# Editing a minibinder against molybdopterin synthase catalytic subunit

Target, molybdopterin synthase catalytic subunit: MAVSIQTEPFDPGAETNAFLLANAGAGAAVTFTGLVRSQPEDPIGALILECYPELAINQVTAMIEQAVVRFGLIRAKVIHRYGTLRPGEPIVQVMALAPHREAAFQGAEFLMDYLKTDAPFWKQEETPDGTRWVDAKSQDDAAKARWE

Starting minibinder: QEAEMELLSFLTRLAKRHPKVRRLIIKFIKKLAEALASGKADLSDDVYREFRDRLKRMERSGDLDFDELKEEFRDFFRKYLGISDAEFDAMINQ

The predicted pose of the binder on its target:
Amino acid sequence: MAVSIQTEPFDPGAETNAFLLANAGAGAAVTFTGLVRSQPEDPIGALILECYPELAINQVTAMIEQAVVRFGLIRAKVIHRYGTLRPGEPIVQVMALAPHREAAFQGAEFLMDYLKTDAPFWKQEETPDGTRWVDAKSQDDAAKARWE
Amino acid sequence: QEAEMELLSFLTRLAKRHPKVRRLIIKFIKKLAEALASGKADLSDDVYREFRDRLKRMERSGDLDFDELKEEFRDFFRKYLGISDAEFDAMINQ
């Protein structure tokens, strides 16, 4: 329930509304949606996400539990796609519910920093010139390290 | 369990950083996760941490060489998971 690892598209608006229905004690929610990006100067036809779903579910669930304890969240949820996605499609949605806004922002940011670095998703892009891996960036490693 | 997660997270990041060995590392992660999920390979924390530390040293010495990393993975599977070299080779060639 707190983690969905799926090939199917999802509706971030509907997921947000569903997430907010149970909100006792909450003063804030933060939701983040990541999209497949394509730029005219570096176009892509598709984003290909490889993962092993059973491993991803276990690891993301563990990180949600850590975020809840660390930041005092009431609840958090992560939806993450894998397989072949097209430009503009939602890839990931992270939602954090908390008594106050600072915890909600910190929880959502902590989870996104994990998903960009340690989560078992590996990205390739289809471009007019062929398929290429999307490599880790030092900025993402530095962002994750601040939570250590 | 905690050391297991630490190794899997490290391997995940290692695959993200090293395109030449990425598919090899992903295959290792998947097969390690399968072996551990079966419950037949419950290894001590020291085994996971020592292997992670060895891989960290390999990475720090330069670009990860495919053949060297493959040998490390083969040795790990044989020594700790009882997976034969033939099974390992079949697994890598899938």

Every structure and outcome here was computed, so better or worse binding means a prediction that no experiment has checked.

## Candidate 1: glutamate 34 to lysine

Lysine replaced Glu34, which sat on the binder's second helix and grazed the target's Tyr52. The predicted effect was neutral, and the starting sequence remained the working design. Lysine grazed the same ring, suggesting that charge mattered little at this edge of the interface.

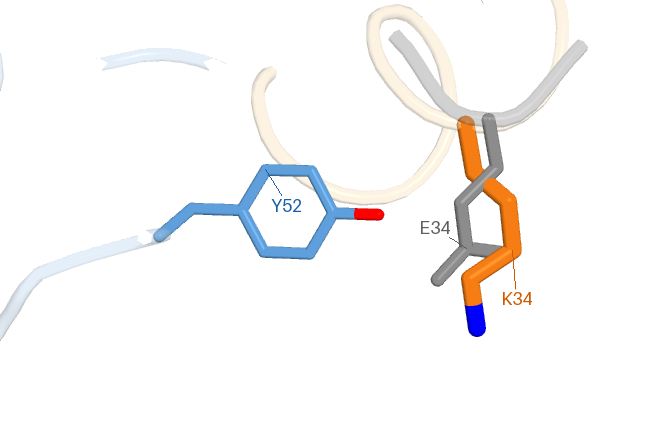
Glutamate 34 to lysine beside the target's Tyr52, with the old side chain gray, the new one orange and the target blue. Each close-up shows one of several predicted models, with close polar atoms joined by dashes; only those that persist from model to model count as bonds in the text.

## Candidate 2: alanine 37 to phenylalanine

A turn further along, the binder's Ala37 had no steady contact with the target. Changing it to phenylalanine had a positive predicted effect, and the edit was kept. The ring packed against Glu54, Leu55 and Asn58 on a target helix, probably covering surface that alanine was too short to reach. The binder's Thr12 lost its packing on the target's Asp118.

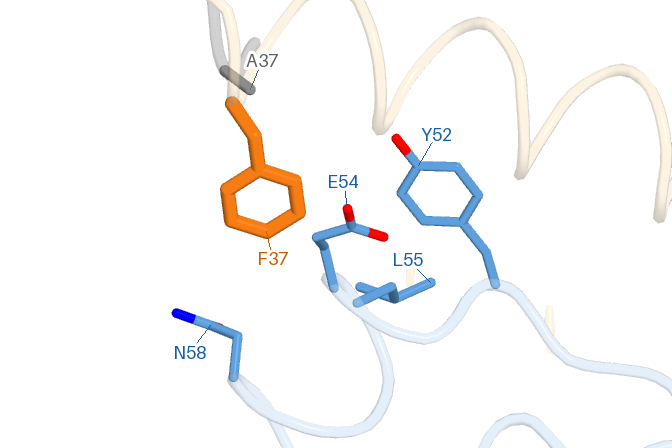
Alanine 37 to phenylalanine, with the target's Tyr52, Glu54, Leu55 and Asn58.

## Candidate 3: isoleucine 26 to valine

Valine took the place of Ile26, a second-helix residue resting on the target's Trp122. The predicted effect was negative, so isoleucine stayed. Valine still reached the tryptophan but, one carbon smaller, may have covered it less well. The binder's Arg23 also lost a hydrogen bond to the target's Gln124.

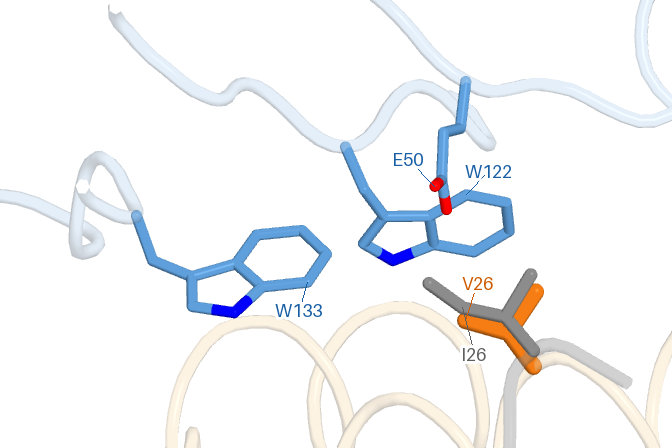
Isoleucine 26 to valine, with the target's Glu50, Trp122 and Trp133.

## Candidate 4: threonine 12 to leucine, glutamate 34 to tyrosine

Thr12, on the binder's first helix, lay against the target's Pro120 and Trp122, while Glu34 skimmed the target's Tyr52. Making them leucine and tyrosine had a strongly negative predicted effect, and both edits were dropped. The binder could no longer be placed reliably. Leucine may have crowded a snug site, though the tyrosine could also have been responsible.

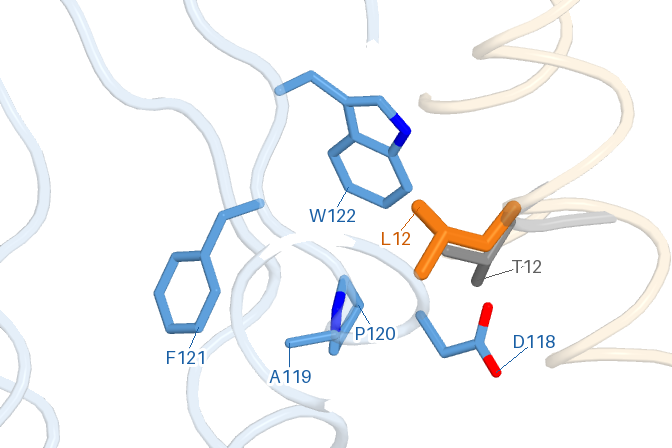
Threonine 12 to leucine, overlaid on the earlier pose, with target residues Asp118 through Trp122.

## Candidate 5: alanine 33 to valine

The binder's Ala33, whose methyl group met the target's Tyr52, became valine. The predicted effect was sharply negative, and alanine was retained. No dependable binding arrangement emerged. The second helix probably passed too close to the target here to admit a branched side chain.

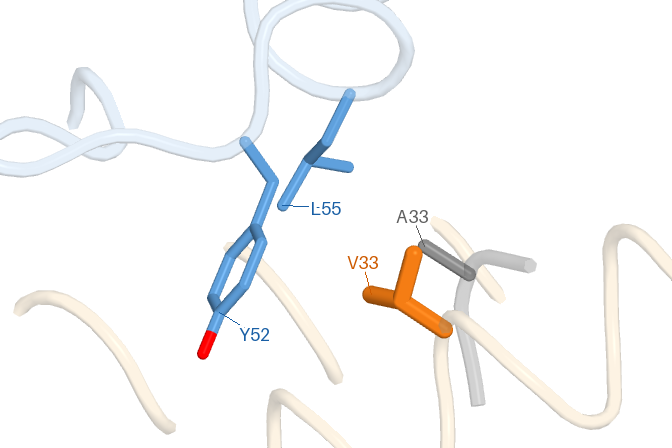
Alanine 33 to valine, with the target's Tyr52 and Leu55.

## Candidate 6: lysine 16 to phenylalanine

Lys16, on the first helix, hydrogen-bonded to the target's backbone at Thr117 and Ala119 and lay against its Trp122. With phenylalanine there, the predicted effect was heavily negative and the binder's position became uncertain, so the edit was discarded. Lysine offers a flexible hydrocarbon stem and a tip that donates hydrogen bonds, and a rigid ring likely could not fill both roles.

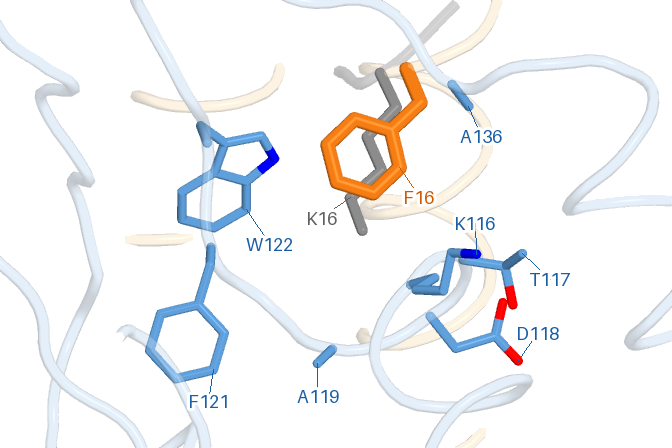
Lysine 16 to phenylalanine, with target residues including Thr117, Ala119 and Trp122.

## Candidate 7: serine 9 to asparagine

Asparagine replaced Ser9, a first-helix residue that only brushed the target's Gln59. The predicted effect was positive, and Asn9 joined the working design. It hydrogen-bonded to Gln59, its longer amide side chain apparently bridging a gap that serine could not. The binder's Ile26 also gained packing on the target's Trp133.

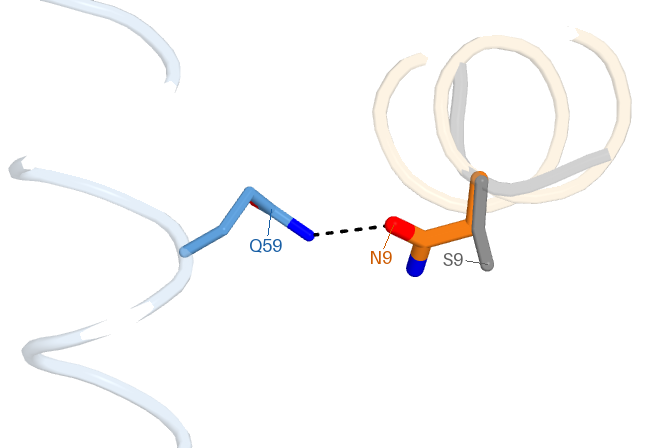
Serine 9 to asparagine, with the target's Gln59.

## Candidate 8: arginine 22 to leucine, glutamate 34 to leucine

On the second helix, Arg22 lay against the target's Trp133 and formed a salt bridge with its Asp135, while Glu34 now packed on its Tyr52. Turning both into leucine had a large negative predicted effect, and neither edit was kept.

Leu22 touched the target's Trp122 and Trp133 but could not pair with the aspartate, and Leu34 hardly reached Tyr52. The binder's Arg23 lost its bond to the target's Gln124. The missing salt bridge was a plausible cause, though it was not tested alone.

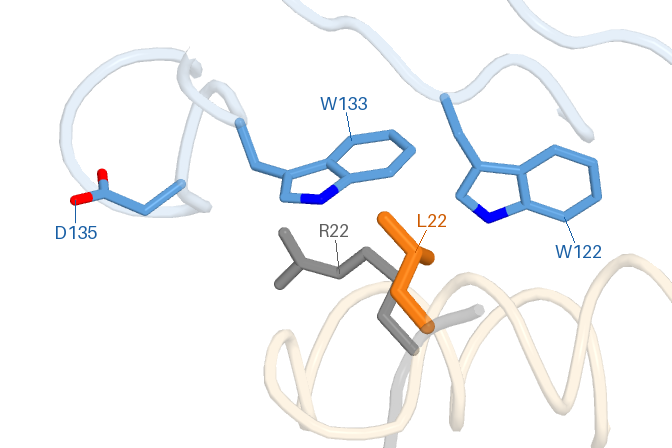
Arginine 22 to leucine, with the target's Trp122, Trp133 and Asp135.

## Candidate 9: arginine 22 to asparagine, isoleucine 26 to methionine

The binder's Arg22, paired with the target's Asp135, became asparagine, and Ile26, resting on the target's Trp122 and Trp133, became methionine. Together they had a strongly negative predicted effect and were set aside.

Asn22 barely reached the tryptophans. Met26 kept Trp122 and gained the target's Glu50 and Tyr52 but left Trp133, while the binder's Lys30 lost its salt bridge to Glu50. Losing arginine's reach and charge may again have hurt, but methionine could have contributed.

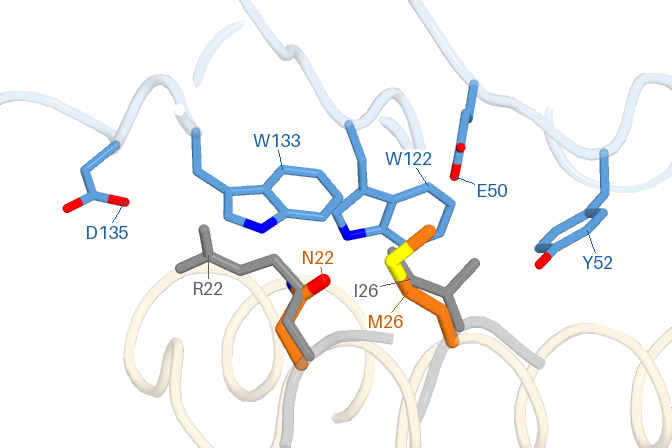
Arginine 22 to asparagine and isoleucine 26 to methionine, with the target's Glu50, Tyr52, Trp122, Trp133 and Asp135.

## Candidate 10: isoleucine 29 to threonine

Threonine replaced Ile29, another second-helix residue touching the target's Trp122. The predicted effect came out negative, leaving the working design unchanged. Threonine maintained that contact, and the binder's Arg13 gained a salt bridge to the target's Asp118, so the contacts offered no clear explanation.

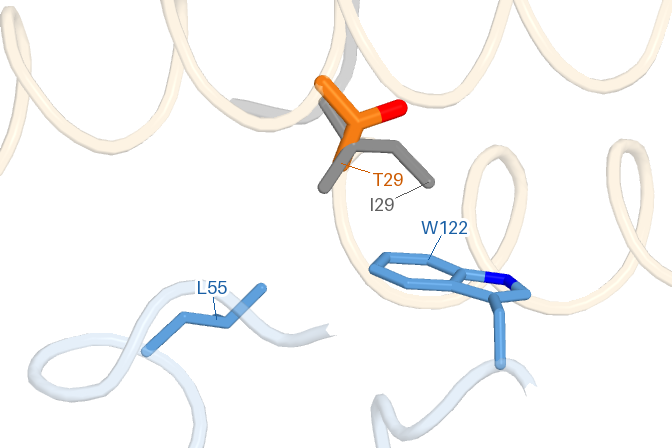
Isoleucine 29 to threonine, with the target's Leu55 and Trp122.

## Candidate 11: alanine 33 to glycine, phenylalanine 37 to tyrosine

The binder's Ala33 sat against the target's Tyr52 and Leu55, and Phe37 against its Glu54, Leu55 and Asn58. Swapping in glycine and tyrosine had a markedly negative predicted effect, and the pair was rejected.

Gly33 scarcely touched Tyr52. Tyr37 reached that ring and hydrogen-bonded to Asn58, but neither new residue packed on Leu55. The lost nonpolar contact, or glycine's tendency to loosen helices, may have outweighed the new bond.

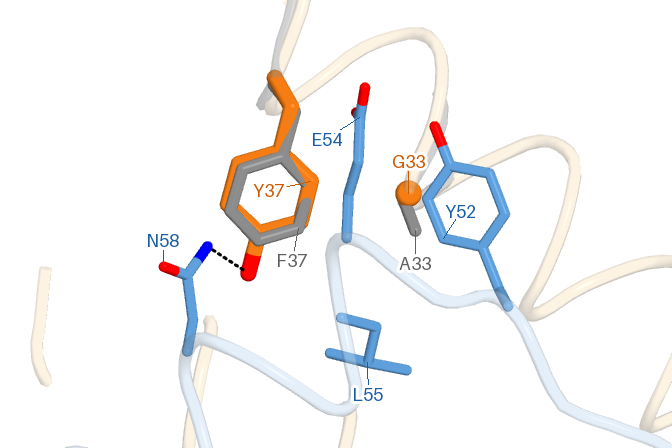
Alanine 33 to glycine and phenylalanine 37 to tyrosine, with the target's Tyr52, Glu54, Leu55 and Asn58.

## Candidate 12: methionine 5 to phenylalanine, arginine 49 to alanine

Met5, on the first helix, lightly touched the target's Leu55, Asn58 and Gln59, whereas Arg49, on the third, made no lasting target contact. They became phenylalanine and alanine. The predicted effect was positive, and both were carried forward.

Phe5 settled onto Leu55 and Asn58, while Ala49 stayed clear of the target. Firmer packing by the ring was a reasonable explanation, although an indirect effect of Ala49 could not be excluded.

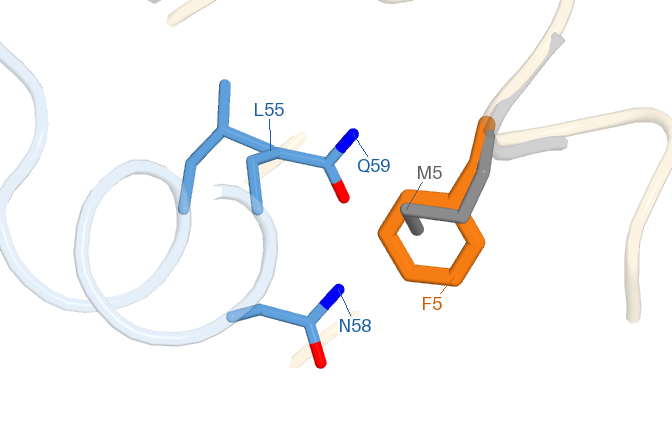
Methionine 5 to phenylalanine, with the target's Leu55, Asn58 and Gln59.

## Candidate 13: isoleucine 26 to arginine

Arginine replaced the binder's Ile26, which spanned the target's Trp122 and Trp133. The predicted effect was strongly negative, and isoleucine remained. Arg26 packed only on Trp122, and the binder shifted: its Arg23 lost the target's Glu50 and Trp133, and its Ala33 lost the target's Leu55. A long, charged side chain seemed poorly suited to this aromatic patch.

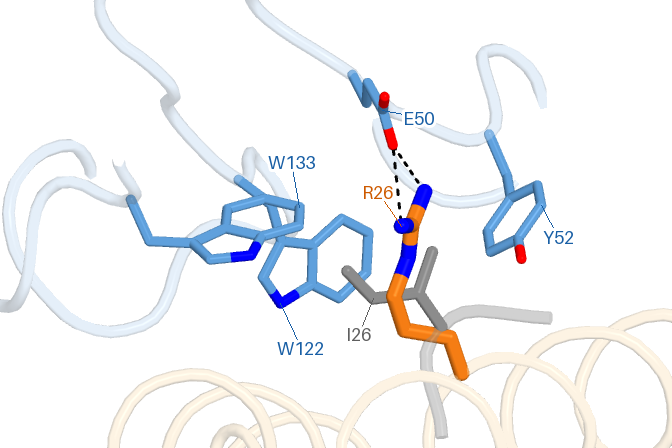
Isoleucine 26 to arginine, with the target's Glu50, Tyr52, Trp122 and Trp133.

## Candidate 14: lysine 30 to leucine, glutamate 34 to glutamine

The binder's Lys30 formed a salt bridge with the target's Glu50 and, like Glu34, packed on its Tyr52. Changing them to leucine and glutamine produced a steeply negative predicted effect, and neither was adopted. Without a trustworthy placement of the binder, there were no contacts to show which edit did the damage or why.

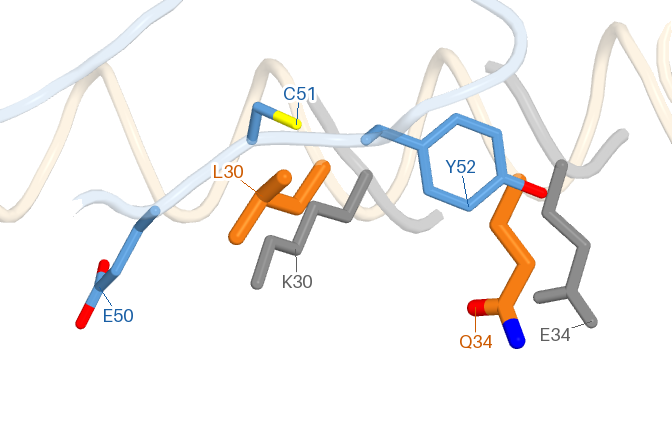
Lysine 30 to leucine and glutamate 34 to glutamine, with the target's Glu50, Cys51 and Tyr52.

## Candidate 15: leucine 8 to phenylalanine, glutamate 34 to lysine

Phenylalanine replaced Leu8, which grazed the target's Leu55 from the first helix, and lysine replaced Glu34, which lay on the target's Tyr52. The predicted effect was positive, and both entered the working design.

Phe8 packed on Leu55, while the binder's Phe5 traded Leu55 and Asn58 for the target's Gln59 and Ala62. Lys34 only skimmed Tyr52, and the binder's Lys30 lost its packing there. Since Lys34 alone had been neutral earlier, the larger ring at position 8 probably supplied the gain.

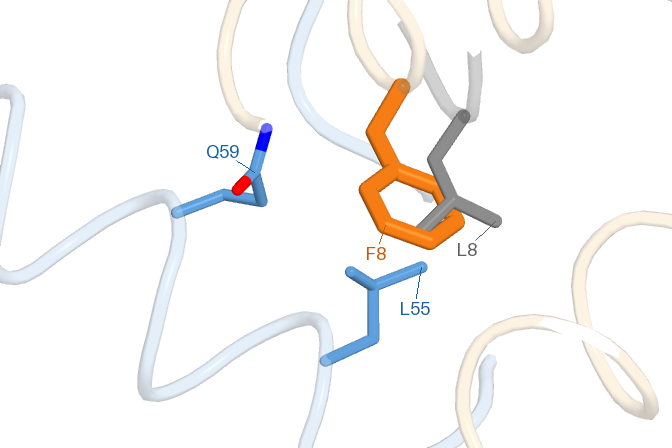
Leucine 8 to phenylalanine, with the target's Leu55 and Gln59.

## Candidate 16: isoleucine 26 to arginine

In the updated binder, Ile26 still rested on the target's Trp122 and Trp133, and it again became arginine. The predicted effect was negative, though less severely than before, and the edit was dropped. Arg26 kept Trp122 and formed a salt bridge with the target's Glu50, but the binder's Arg23 lost its own bridge there, and both arginines were left without packing on Trp133. The new charge pair seemed merely to displace an existing one.

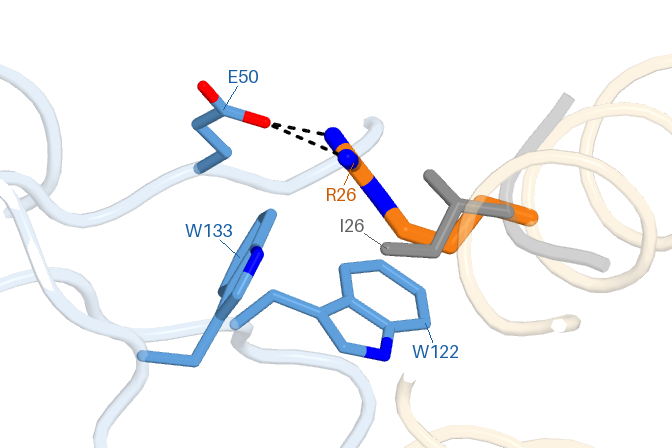
Isoleucine 26 to arginine, with the target's Glu50, Trp122 and Trp133.

## Candidate 17: lysine 16 to proline

Proline replaced the binder's Lys16, which packed on the target's Trp122 and bonded to its backbone at Thr117, Ala119 and Phe121. A large negative predicted effect followed, so lysine stayed. Pro16 made only glancing contact with the target's Trp122, Asp135 and Ala136. Like phenylalanine, it could not donate the hydrogen bonds, and it may also have distorted the helix.

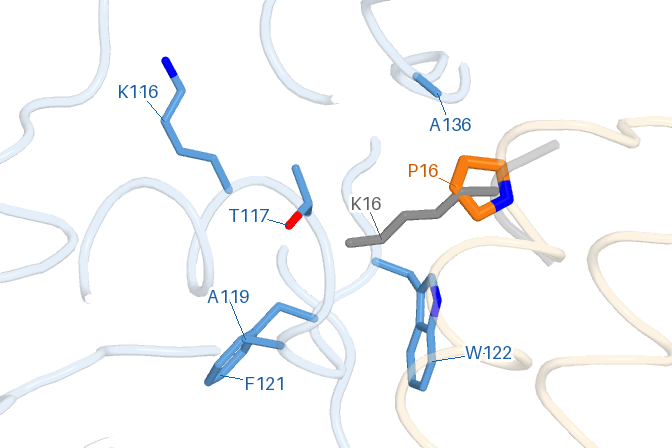
Lysine 16 to proline, with target residues including Thr117, Ala119, Phe121 and Trp122.

## Candidate 18: isoleucine 29 to threonine, lysine 30 to isoleucine

The binder's Ile29, against the target's Trp122, became threonine, and Lys30, salt-bridged to the target's Glu50, became isoleucine. The predicted effect was positive, and both edits were kept.

Thr29 stayed on Trp122, while Ile30 left Glu50 and packed on the target's Tyr52, as did the binder's Lys34. Elsewhere, the binder's Asn9 reached the target's Tyr114, Thr12 gained a backbone hydrogen bond with Trp122, and Lys16 lost its bond to the target's Ala119. Thr29 alone had been unfavorable in an earlier design, which pointed tentatively to Ile30. Yet leucine at 30 had fared poorly alongside Gln34, so side-chain shape or the neighboring residues probably mattered too.

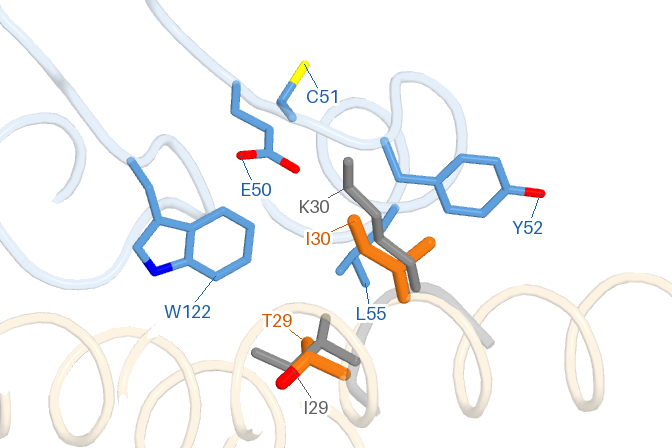
Isoleucine 29 to threonine and lysine 30 to isoleucine, with the target's Glu50, Cys51, Tyr52, Leu55 and Trp122.

## What this target wants from a binder

Candidate 18 was the best design overall, with a confidently modelled interface and much better predicted binding than the start. It carried Phe5, Phe8, Asn9, Thr29, Ile30, Lys34, Phe37 and Ala49.

Final minibinder: QEAEFELFNFLTRLAKRHPKVRRLIIKFTIKLAKALFSGKADLSDDVYAEFRDRLKRMERSGDLDFDELKEEFRDFFRKYLGISDAEFDAMINQ

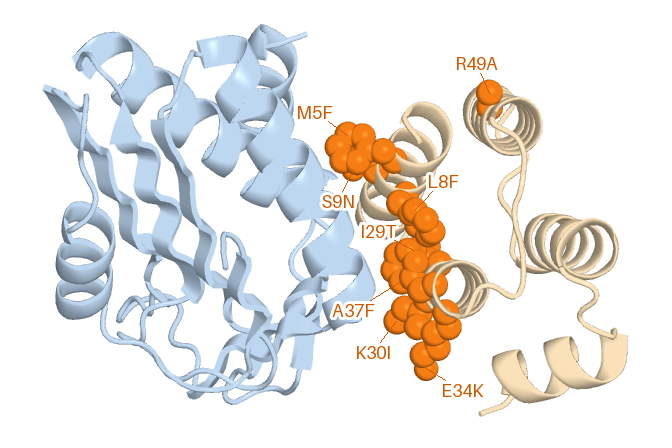
The whole final complex, with the target pale blue, the binder pale orange and the side chains that differ from the start as orange spheres.

The predictions favored aromatic bulk at binder positions 5, 8 and 37, covering the target's helical surface from Glu54 to Met63, with asparagine at 9 hydrogen-bonding to the target's Gln59 and Tyr114. Near the target's Tyr52, they favored a small alanine at 33 and, in the final setting, isoleucine at 30. Position 34 accepted either charge.

Around the target's Trp122 and Trp133, the predictions mostly favored the original residues: lysine at 16 to bond with the target's backbone, and isoleucine at 26 for compact nonpolar packing. With evidence only from paired edits, they also supported threonine at 12 and arginine at 22, the partner of the target's Asp135. The binder's Arg13 and Arg23, never edited, supplied salt bridges to the target's Asp118 and Glu50.

The predictions argued against enlarging Ala33, stripping Lys16 of its hydrogen-bonding tip, or shrinking or charging Ile26. A new hydrogen bond or salt bridge was no assurance of a predicted gain when existing packing was lost along with it.